# Binding a bacterial tRNA-specific adenosine deaminase

The target is a bacterial tRNA-specific adenosine deaminase.

Target sequence: MSHEYFMKIAIEEAKKSFLLDEVPVGAVIVKDNKIIAKGHNARETLKNALAHAEIIAIDEACRSLGGWRLLDCTMYVTLEPCPMCAGALVNARIKTLVFGAKDYRSGACGSIYNIANDERLNHRIEVIGGILEDECRVLMQYFFRRKRT

Starting minibinder sequence: SDDEEFGPLTPEEEALFMKMFGEIKQEIIAEIKAGKLSKSEREFREKGIKKIEGLQKEYIASLQ

Computed backbone of the complex, before any changes:
């Protein structure tokens, strides 16, 4: 299955966050062409600063696999991960990160920092950006436009 | 402000957003009709439809 196929599923998770008045970020984790975990941003809903789509998906995937290492897994996420989530992906040993839209304010996978692919760390992630970028970006644009009203 | 990071939507980008939420609205309607949702799941979907319809109304008004 293509990167666009799995990114569409991450976008469906992001739409759930939008409908909950959460920042519209969605993530899925794939192993062997099967989705093993999904997450969507839920900071306000769960009253938890750590409740990013990526963290929720990582937690679910670890439970699914019965361990803390997500070997040979790919994460698809609609927005470039922040420093917290990029660090979590490194700790979880994710093989590949695929993201949609860049985050020029706090993106840690190529924009502000490059934590996911920093060779000084004990694990390097293959990073692919720009998959369904326009769809991912307009969710963020629309969400923040509405917050001004 | 946060909206400066992502910039304003072009008419084409706004249409893409509305298409995406029109599609999910139809998917939610189909889920409700299938009758397999719990009460709380159905209520969440119904709230989602109302929110999408509000966005659509605002969009249509903005075209005038």

All structures and binding outcomes here come from computation, not measurement.

## The binder's N-terminal loop and helical face

Judge the binder with lysine in place of Asp2 and tryptophan in place of Leu9: does predicted binding drop?

Yes, it drops. In the parent sequence, meaning the best design so far, Asp2 forms a salt bridge with the target's Arg105, and Leu9 nestles against target residues Val138, Gln141, Tyr142 and Arg145. The variant cannot be placed reliably, but lysine may repel the arginine, and tryptophan may crowd the loop.

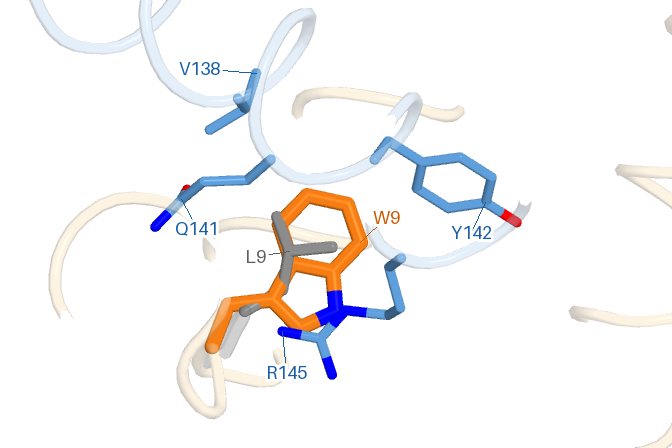
Tryptophan (orange) in place of Leu9 (gray), with the target's Val138, Gln141, Tyr142 and Arg145 in blue. These views use one predicted model apiece and draw its polar contacts as dashes; the text goes by what most predictions agree on, which may be fewer bonds.

Is a variant with tryptophan in place of both Phe21 and Leu55 expected to bind worse?

Yes, far worse. Phe21 on the first helix and Leu55 on the second both lie against the target's Phe18, part of a hydrophobic patch that includes Leu19, Leu139 and Tyr142. The new contacts are uncertain, though two larger rings may not fit there.

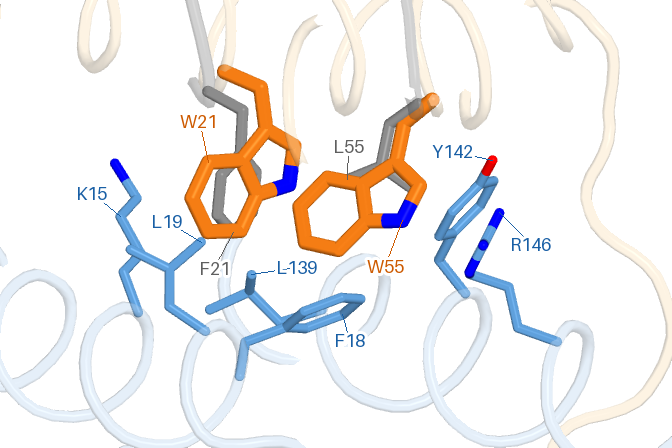
Tryptophan in place of Phe21 and Leu55, near the target's Phe18, Leu19, Leu139 and Tyr142.

In which direction do asparagine in place of Pro8 and tryptophan in place of Phe17 push predicted binding?

Sharply downward. The backbone of Pro8 hydrogen-bonds to the target's Gln141, while Phe17, on the first helix, sits among target residues Phe18, Val138, Leu139 and Tyr142. With no dependable structure, a slacker loop and an oversized ring are both plausible causes.

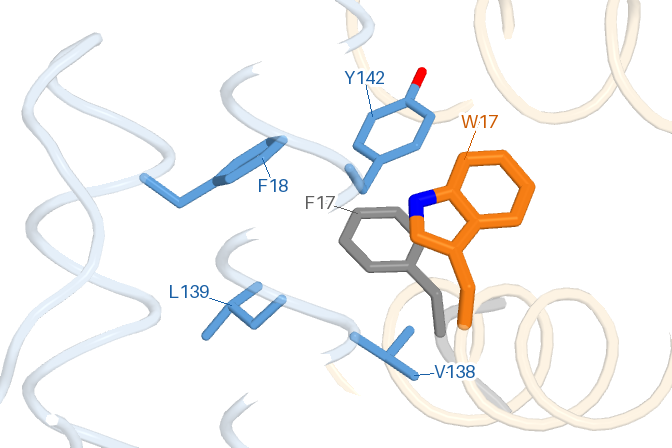
Tryptophan in place of Phe17, with the target's Phe18, Val138, Leu139 and Tyr142.

Consider alanine in place of Leu9 and isoleucine in place of Lys51: does modelled binding fall?

Yes, it falls. Lys51, on the second helix, pairs with the target's Asp21 and hydrogen-bonds to the backbone of its Phe18. An isoleucine side chain can do neither, and alanine probably gives up much of Leu9's packing, although the variant's placement is unresolved.

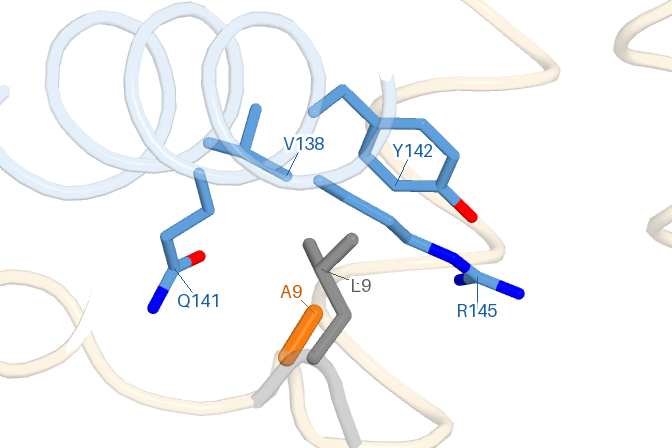
Alanine in place of Leu9, beside the target's Val138, Gln141, Tyr142 and Arg145.

Is the binder predicted to do worse with glutamine in place of Glu5 and aspartate in place of Phe6?

Yes, worse. In the parent's loop, Glu5 pairs with the target's Arg105, and Phe6 rests among target residues Leu79, Met140, Gln141 and Phe144. No clear complex emerges, but glutamine cannot keep a salt bridge, and aspartate seems ill suited to that largely oily site.

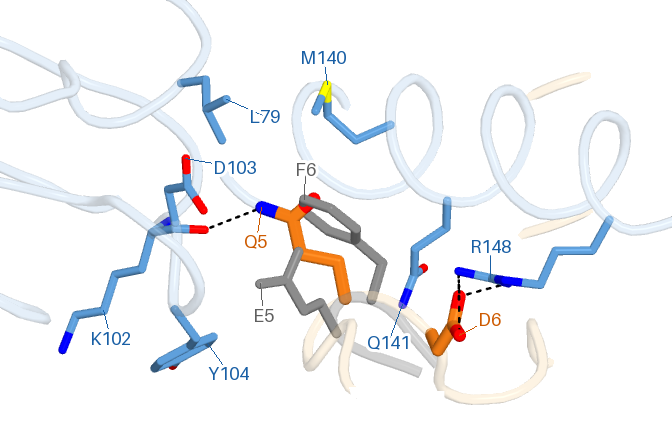
Glutamine in place of Glu5 and aspartate in place of Phe6, with target residues including Leu79, Asp103, Met140 and Gln141.

## The first helix and its flanking contacts

Which way does computed binding move with tryptophan in place of Glu14 and aspartate in place of Met20?

Steeply downward. On the first helix, Glu14 forms a salt bridge with the target's Arg145, and Met20 lies against its Lys15, Glu135 and Leu139. The variant's arrangement is unknown, but it presumably loses that bridge and brings a negative charge close to the target's Glu135.

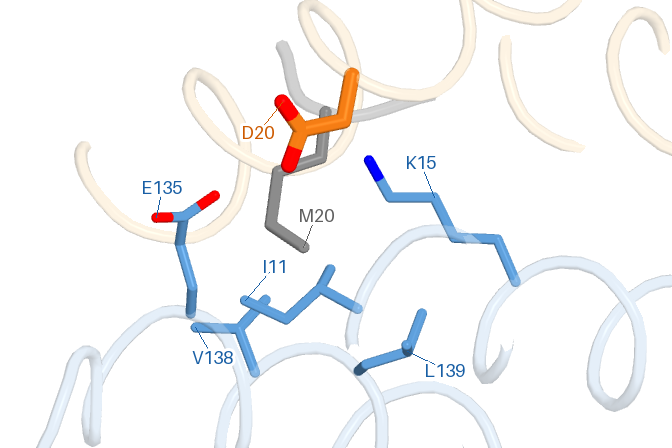
Aspartate in place of Met20, among the target's Ile11, Lys15, Glu135, Val138 and Leu139.

Take asparagine in place of Asp3 and glycine in place of Leu55: does predicted binding weaken?

Yes, it weakens. Asp3 in the loop pairs with the target's Arg148, and Leu55 covers target residues Phe18, Tyr142 and Arg146. No trustworthy model shows the result, but asparagine removes a charge, and glycine removes a side chain and may loosen the second helix.

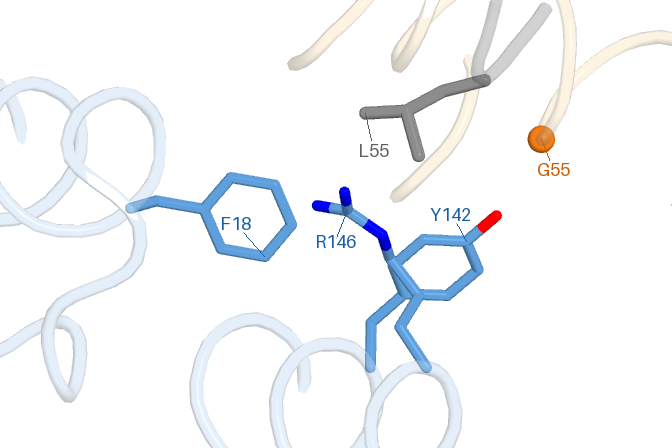
Glycine in place of Leu55, opposite the target's Phe18, Tyr142 and Arg146.

Is a variant with histidine in place of Met20 and methionine in place of Ile52 expected to bind less well?

Yes, much less well. Ile52, on the second helix, touches the target's Leu19, and methionine may fit there differently. Histidine's polar ring may also be a poor substitute for Met20's flexible chain against the target's Leu139. There is no reliable structure to check either idea.

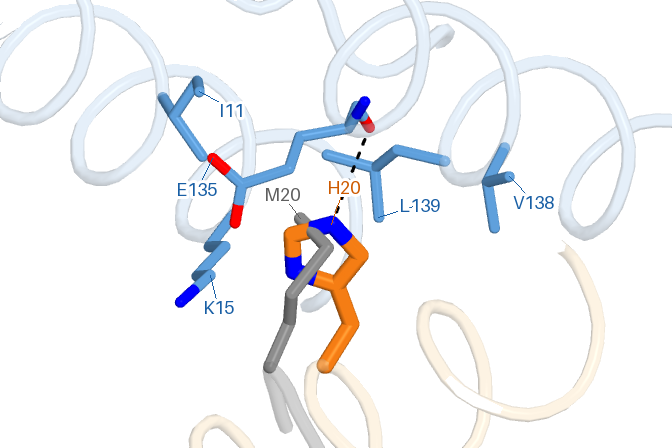
Histidine in place of Met20, with target residues including Lys15, Glu135 and Leu139.

Where do aspartate in place of Glu13 and glycine in place of Met20 send predicted binding?

Far downward. Glu13, on the first helix, pairs with the target's Arg137 and touches its Val138. Aspartate keeps the charge with less reach, whereas glycine removes Met20's side chain entirely. The new contacts are unresolved, but every step replacing Met20 fares badly, which suggests its packing matters.

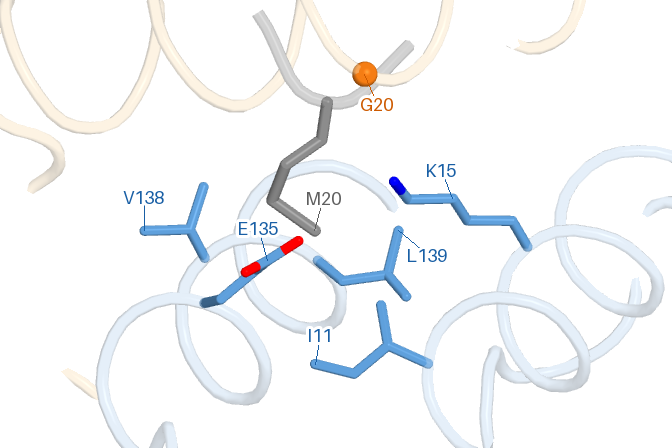
Glycine in place of Met20, near the target's Lys15, Glu135 and Leu139.

Judge alanine in place of Phe21 with lysine in place of Glu58: does modelled binding drop?

Yes, it drops. Phe21 contacts the target's Lys15, Phe18, Leu19 and Leu139, while Glu58 on the second helix pairs with the target's Arg146. Alanine probably leaves a hollow and lysine may turn attraction into repulsion, though how this variant sits is unclear.

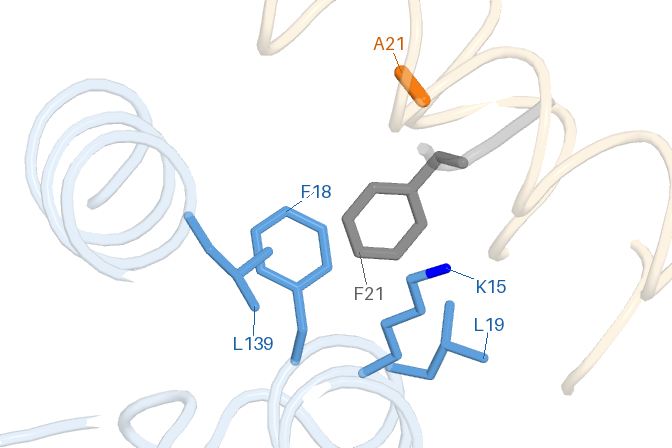
Alanine in place of Phe21, with the target's Lys15, Phe18, Leu19 and Leu139.

## The loop and the edges of the helical face

Is predicted binding poorer with phenylalanine in place of Asp2 and histidine in place of Lys51?

Yes, poorer. The original residues form salt bridges with the target's Arg105 and Asp21, respectively. Phenylalanine is uncharged and histidine mostly so, making the loss of both bridges likely, although no firm structure confirms it.

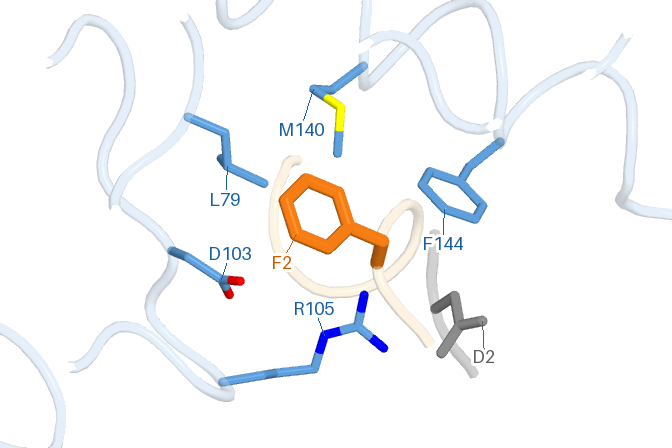
Phenylalanine in place of Asp2, with target residues including Arg105, Met140 and Phe144.

In which direction do isoleucine in place of Phe6 and histidine in place of Leu16 push computed binding?

Strongly downward. Leu16, on the first helix, lies along the target's Asp134, Glu135 and Val138. Histidine may pack less well there, and branched isoleucine may not fill the space that Phe6 occupies beside the target's Met140 and Phe144. The variant's own contacts remain uncertain.

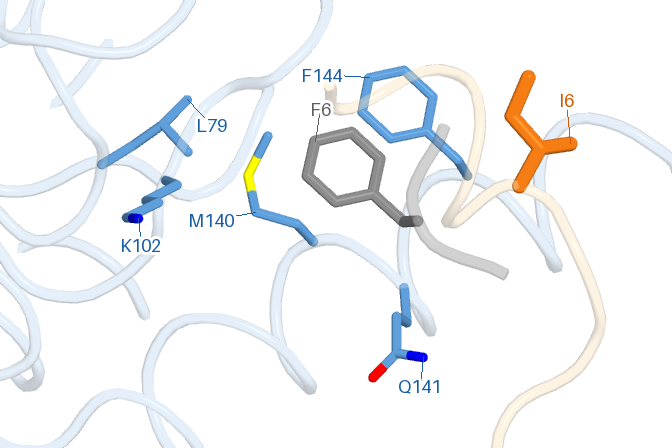
Isoleucine in place of Phe6, overlaid on the parent's pose, with the target's Leu79, Lys102, Met140, Gln141 and Phe144.

Consider proline in place of Glu5 and arginine in place of Glu27: does predicted binding fall?

No, it climbs. Glu27, on the first helix, sits near the like charge of the target's Glu12, whereas Arg27 forms a salt bridge with it. Pro5 still touches the target's Arg105, giving up a salt bridge and a hydrogen bond there but removing a negative charge near the target's Asp103. Elsewhere, Lys51 stops packing against the target's Phe18.

Relief of repulsion at either position could explain the gain. Both substitutions enter the parent sequence.

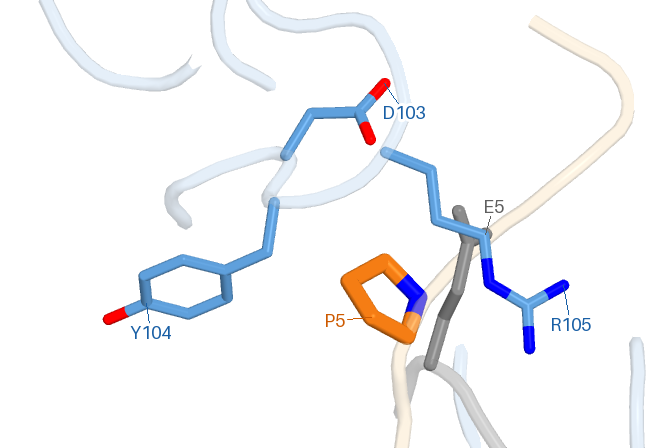
Proline in place of Glu5, beside the target's Asp103, Tyr104 and Arg105.

Is a variant with valine in place of Pro5 and lysine in place of Ile52 expected to bind worse than this new parent?

Yes, far worse. Pro5 rests against the target's Arg105, and Ile52 against the target's Leu19. No convincing complex is found, but valine may relax the loop, and lysine may put a charge into a hydrophobic contact.

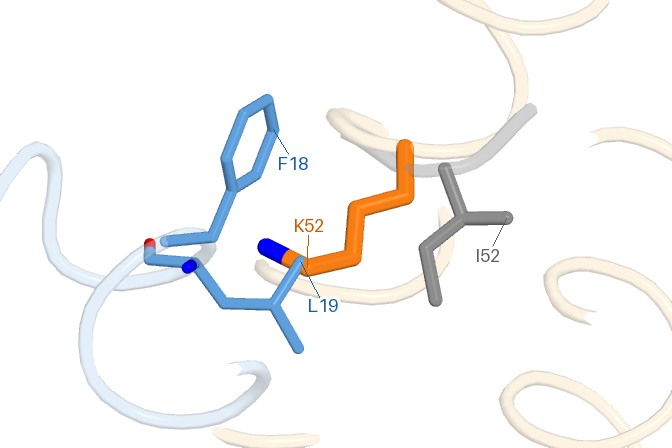
Lysine in place of Ile52, overlaid on the parent's pose, with the target's Phe18 and Leu19.

Which way do methionine in place of Leu9 and aspartate in place of Glu13 move predicted binding?

Upward. Met9 keeps leucine's contacts with the target's Val138, Gln141 and Tyr142 but not Arg145. Asp13 preserves both the salt bridge to the target's Arg137 and the contact with its Val138. Nearby, Lys51 regains the target's Phe18, and the target's Tyr142 touches binder Leu55 instead of Glu14.

These small shifts do not clearly explain the gain, but the result points to Gly20 as the likelier trouble in the earlier Asp13 variant. Met9 and Asp13 both carry forward.

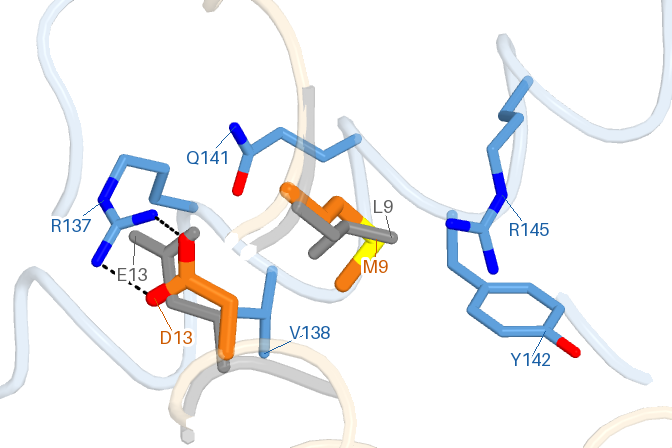
Methionine in place of Leu9 and aspartate in place of Glu13, with the target's Arg137, Val138, Gln141, Tyr142 and Arg145.

## The binder's N-terminal tip and first helix

Take glutamate in place of Ser1 and tryptophan in place of Met18: does modelled binding drop?

Yes, it drops steeply. Ser1 only grazes the target's Arg148, and Glu1 merely brushes its Val23, Arg43 and Phe144. Trp18, like methionine, touches the target's Tyr142. The loop gains contacts with target residues Tyr104, Arg105 and Phe144, but Phe6 loses its backbone hydrogen bond to the target's Gln141, and Phe21 parts from the target's Leu19. The lost contacts may matter more than the new ones.

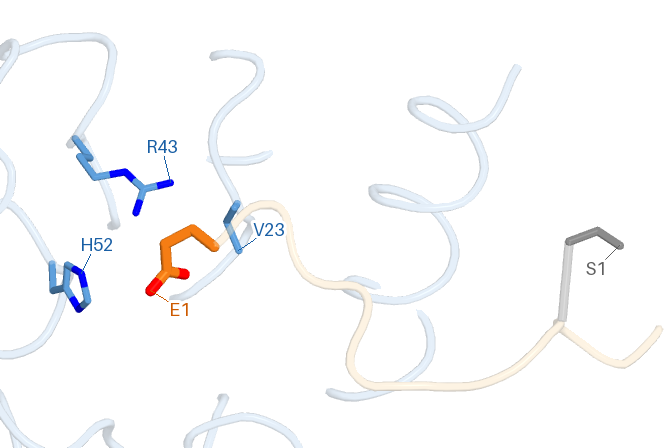
Glutamate in place of Ser1, with the parent overlaid on the new pose, near the target's Val23, Arg43 and His52.

Is the binder predicted to do worse with tyrosine in place of Pro5 and histidine in place of Leu16?

Yes, much worse. Pro5 touches the target's Phe144 in this parent, and Tyr5 also reaches the target's Met140. His16 keeps the target's Glu135 and Val138 but loses Asp134. Meanwhile, Met9 leaves the target's Val138, and Met20 loses its backbone hydrogen bond to the target's Lys15. Both steps containing His16 fare badly, suggesting that leucine suits this site better, though neither tests it alone.

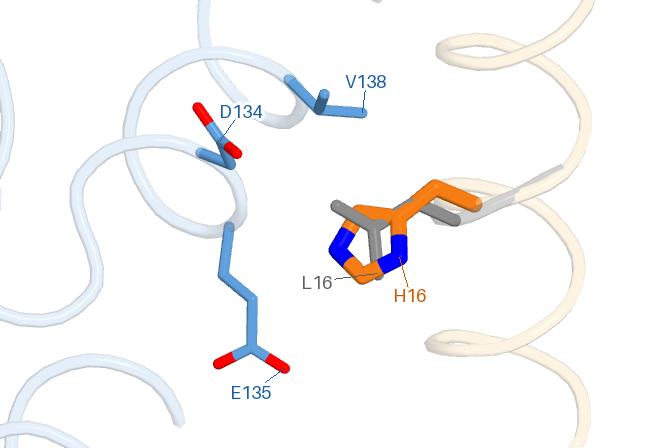
Histidine in place of Leu16, beside the target's Asp134, Glu135 and Val138.

In which direction do asparagine in place of Glu4 and phenylalanine in place of Ile28 push predicted binding?

Sharply upward. Neither original residue has a lasting contact with the target. Asn4 now lies against the target's Gln141 and hydrogen-bonds to its backbone, while Phe28 reaches from the first helix to the target's Leu19. Asp3 gains a backbone hydrogen bond to the target's Arg148, and Phe6 and Phe44 gain packing against its Phe144 and Lys16, respectively. Met9 loses the target's Val138, and Lys51 its Phe18.

Engaging two idle positions in separate parts of the interface plausibly outweighs those losses, though their shares cannot be separated. Both substitutions join the parent sequence.

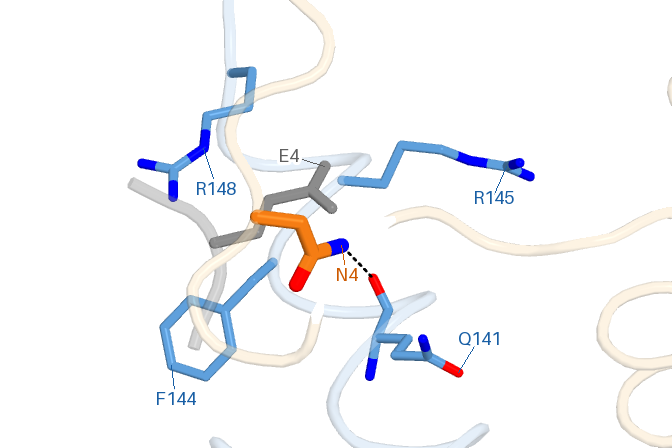
Asparagine in place of Glu4, with the target's Gln141, Phe144, Arg145 and Arg148.

Judge histidine in place of Met9 with tryptophan in place of Phe21: does computed binding fall?

Yes, by a wide margin. His9 still touches the target's Gln141 but trades its Tyr142 for Arg145, while Trp21 keeps the same neighbours as phenylalanine. Asp13 gains a hydrogen bond to the target's Gln141, yet Asp3 and Phe6 lose their backbone hydrogen bonds to the target, and Met18 leaves its Tyr142. Either substitution may shift the binder enough to loosen the loop's hold.

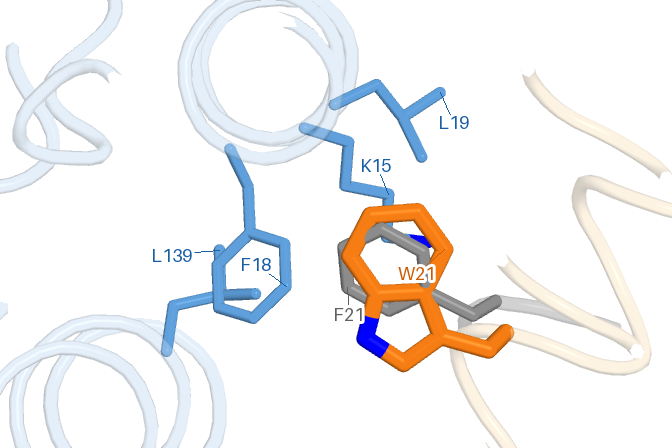
Tryptophan in place of Phe21, among the target's Lys15, Phe18, Leu19 and Leu139.

## The whole interface

The best design carries Asn4, Pro5, Met9, Asp13, Arg27 and Phe28, and is predicted to bind far better than the starting minibinder.

Its sequence: SDDNPFGPMTPEDEALFMKMFGEIKQRFIAEIKAGKLSKSEREFREKGIKKIEGLQKEYIASLQ

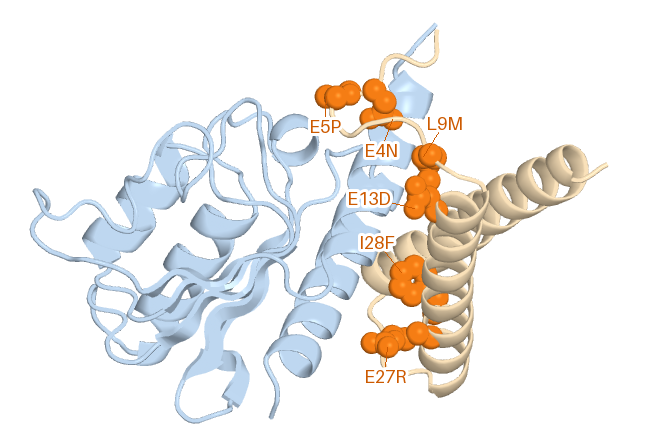
The final complex, with the target pale blue, the binder pale orange and side chains that differ from the start as orange spheres.

What does this target want from a binder?

The predictions favor a closely fitted hydrophobic face. Phe17, Met20 and Phe21 form its centre, supported by Leu16, Met18, Phe28, Ile52 and Leu55, together covering the target's Phe18, Leu19, Val138, Leu139 and Tyr142. In the loop, they favor a hydrogen-bonding asparagine at position 4, proline at 5, an aromatic ring at 6 and a flexible nonpolar chain at 9, with the backbone bonded to the target's Gln141. Around the rim, they favor complementary charges: Asp13, Glu14, Arg27 and Lys51 meet the target's Arg137, Arg145, Glu12 and Asp21, respectively.

Because substitutions come in pairs, each single-position lesson is an inference. With that caution, the predictions argue against tryptophan in the hydrophobic face, small or polar replacements for its packing residues, and like charges facing each other across the rim.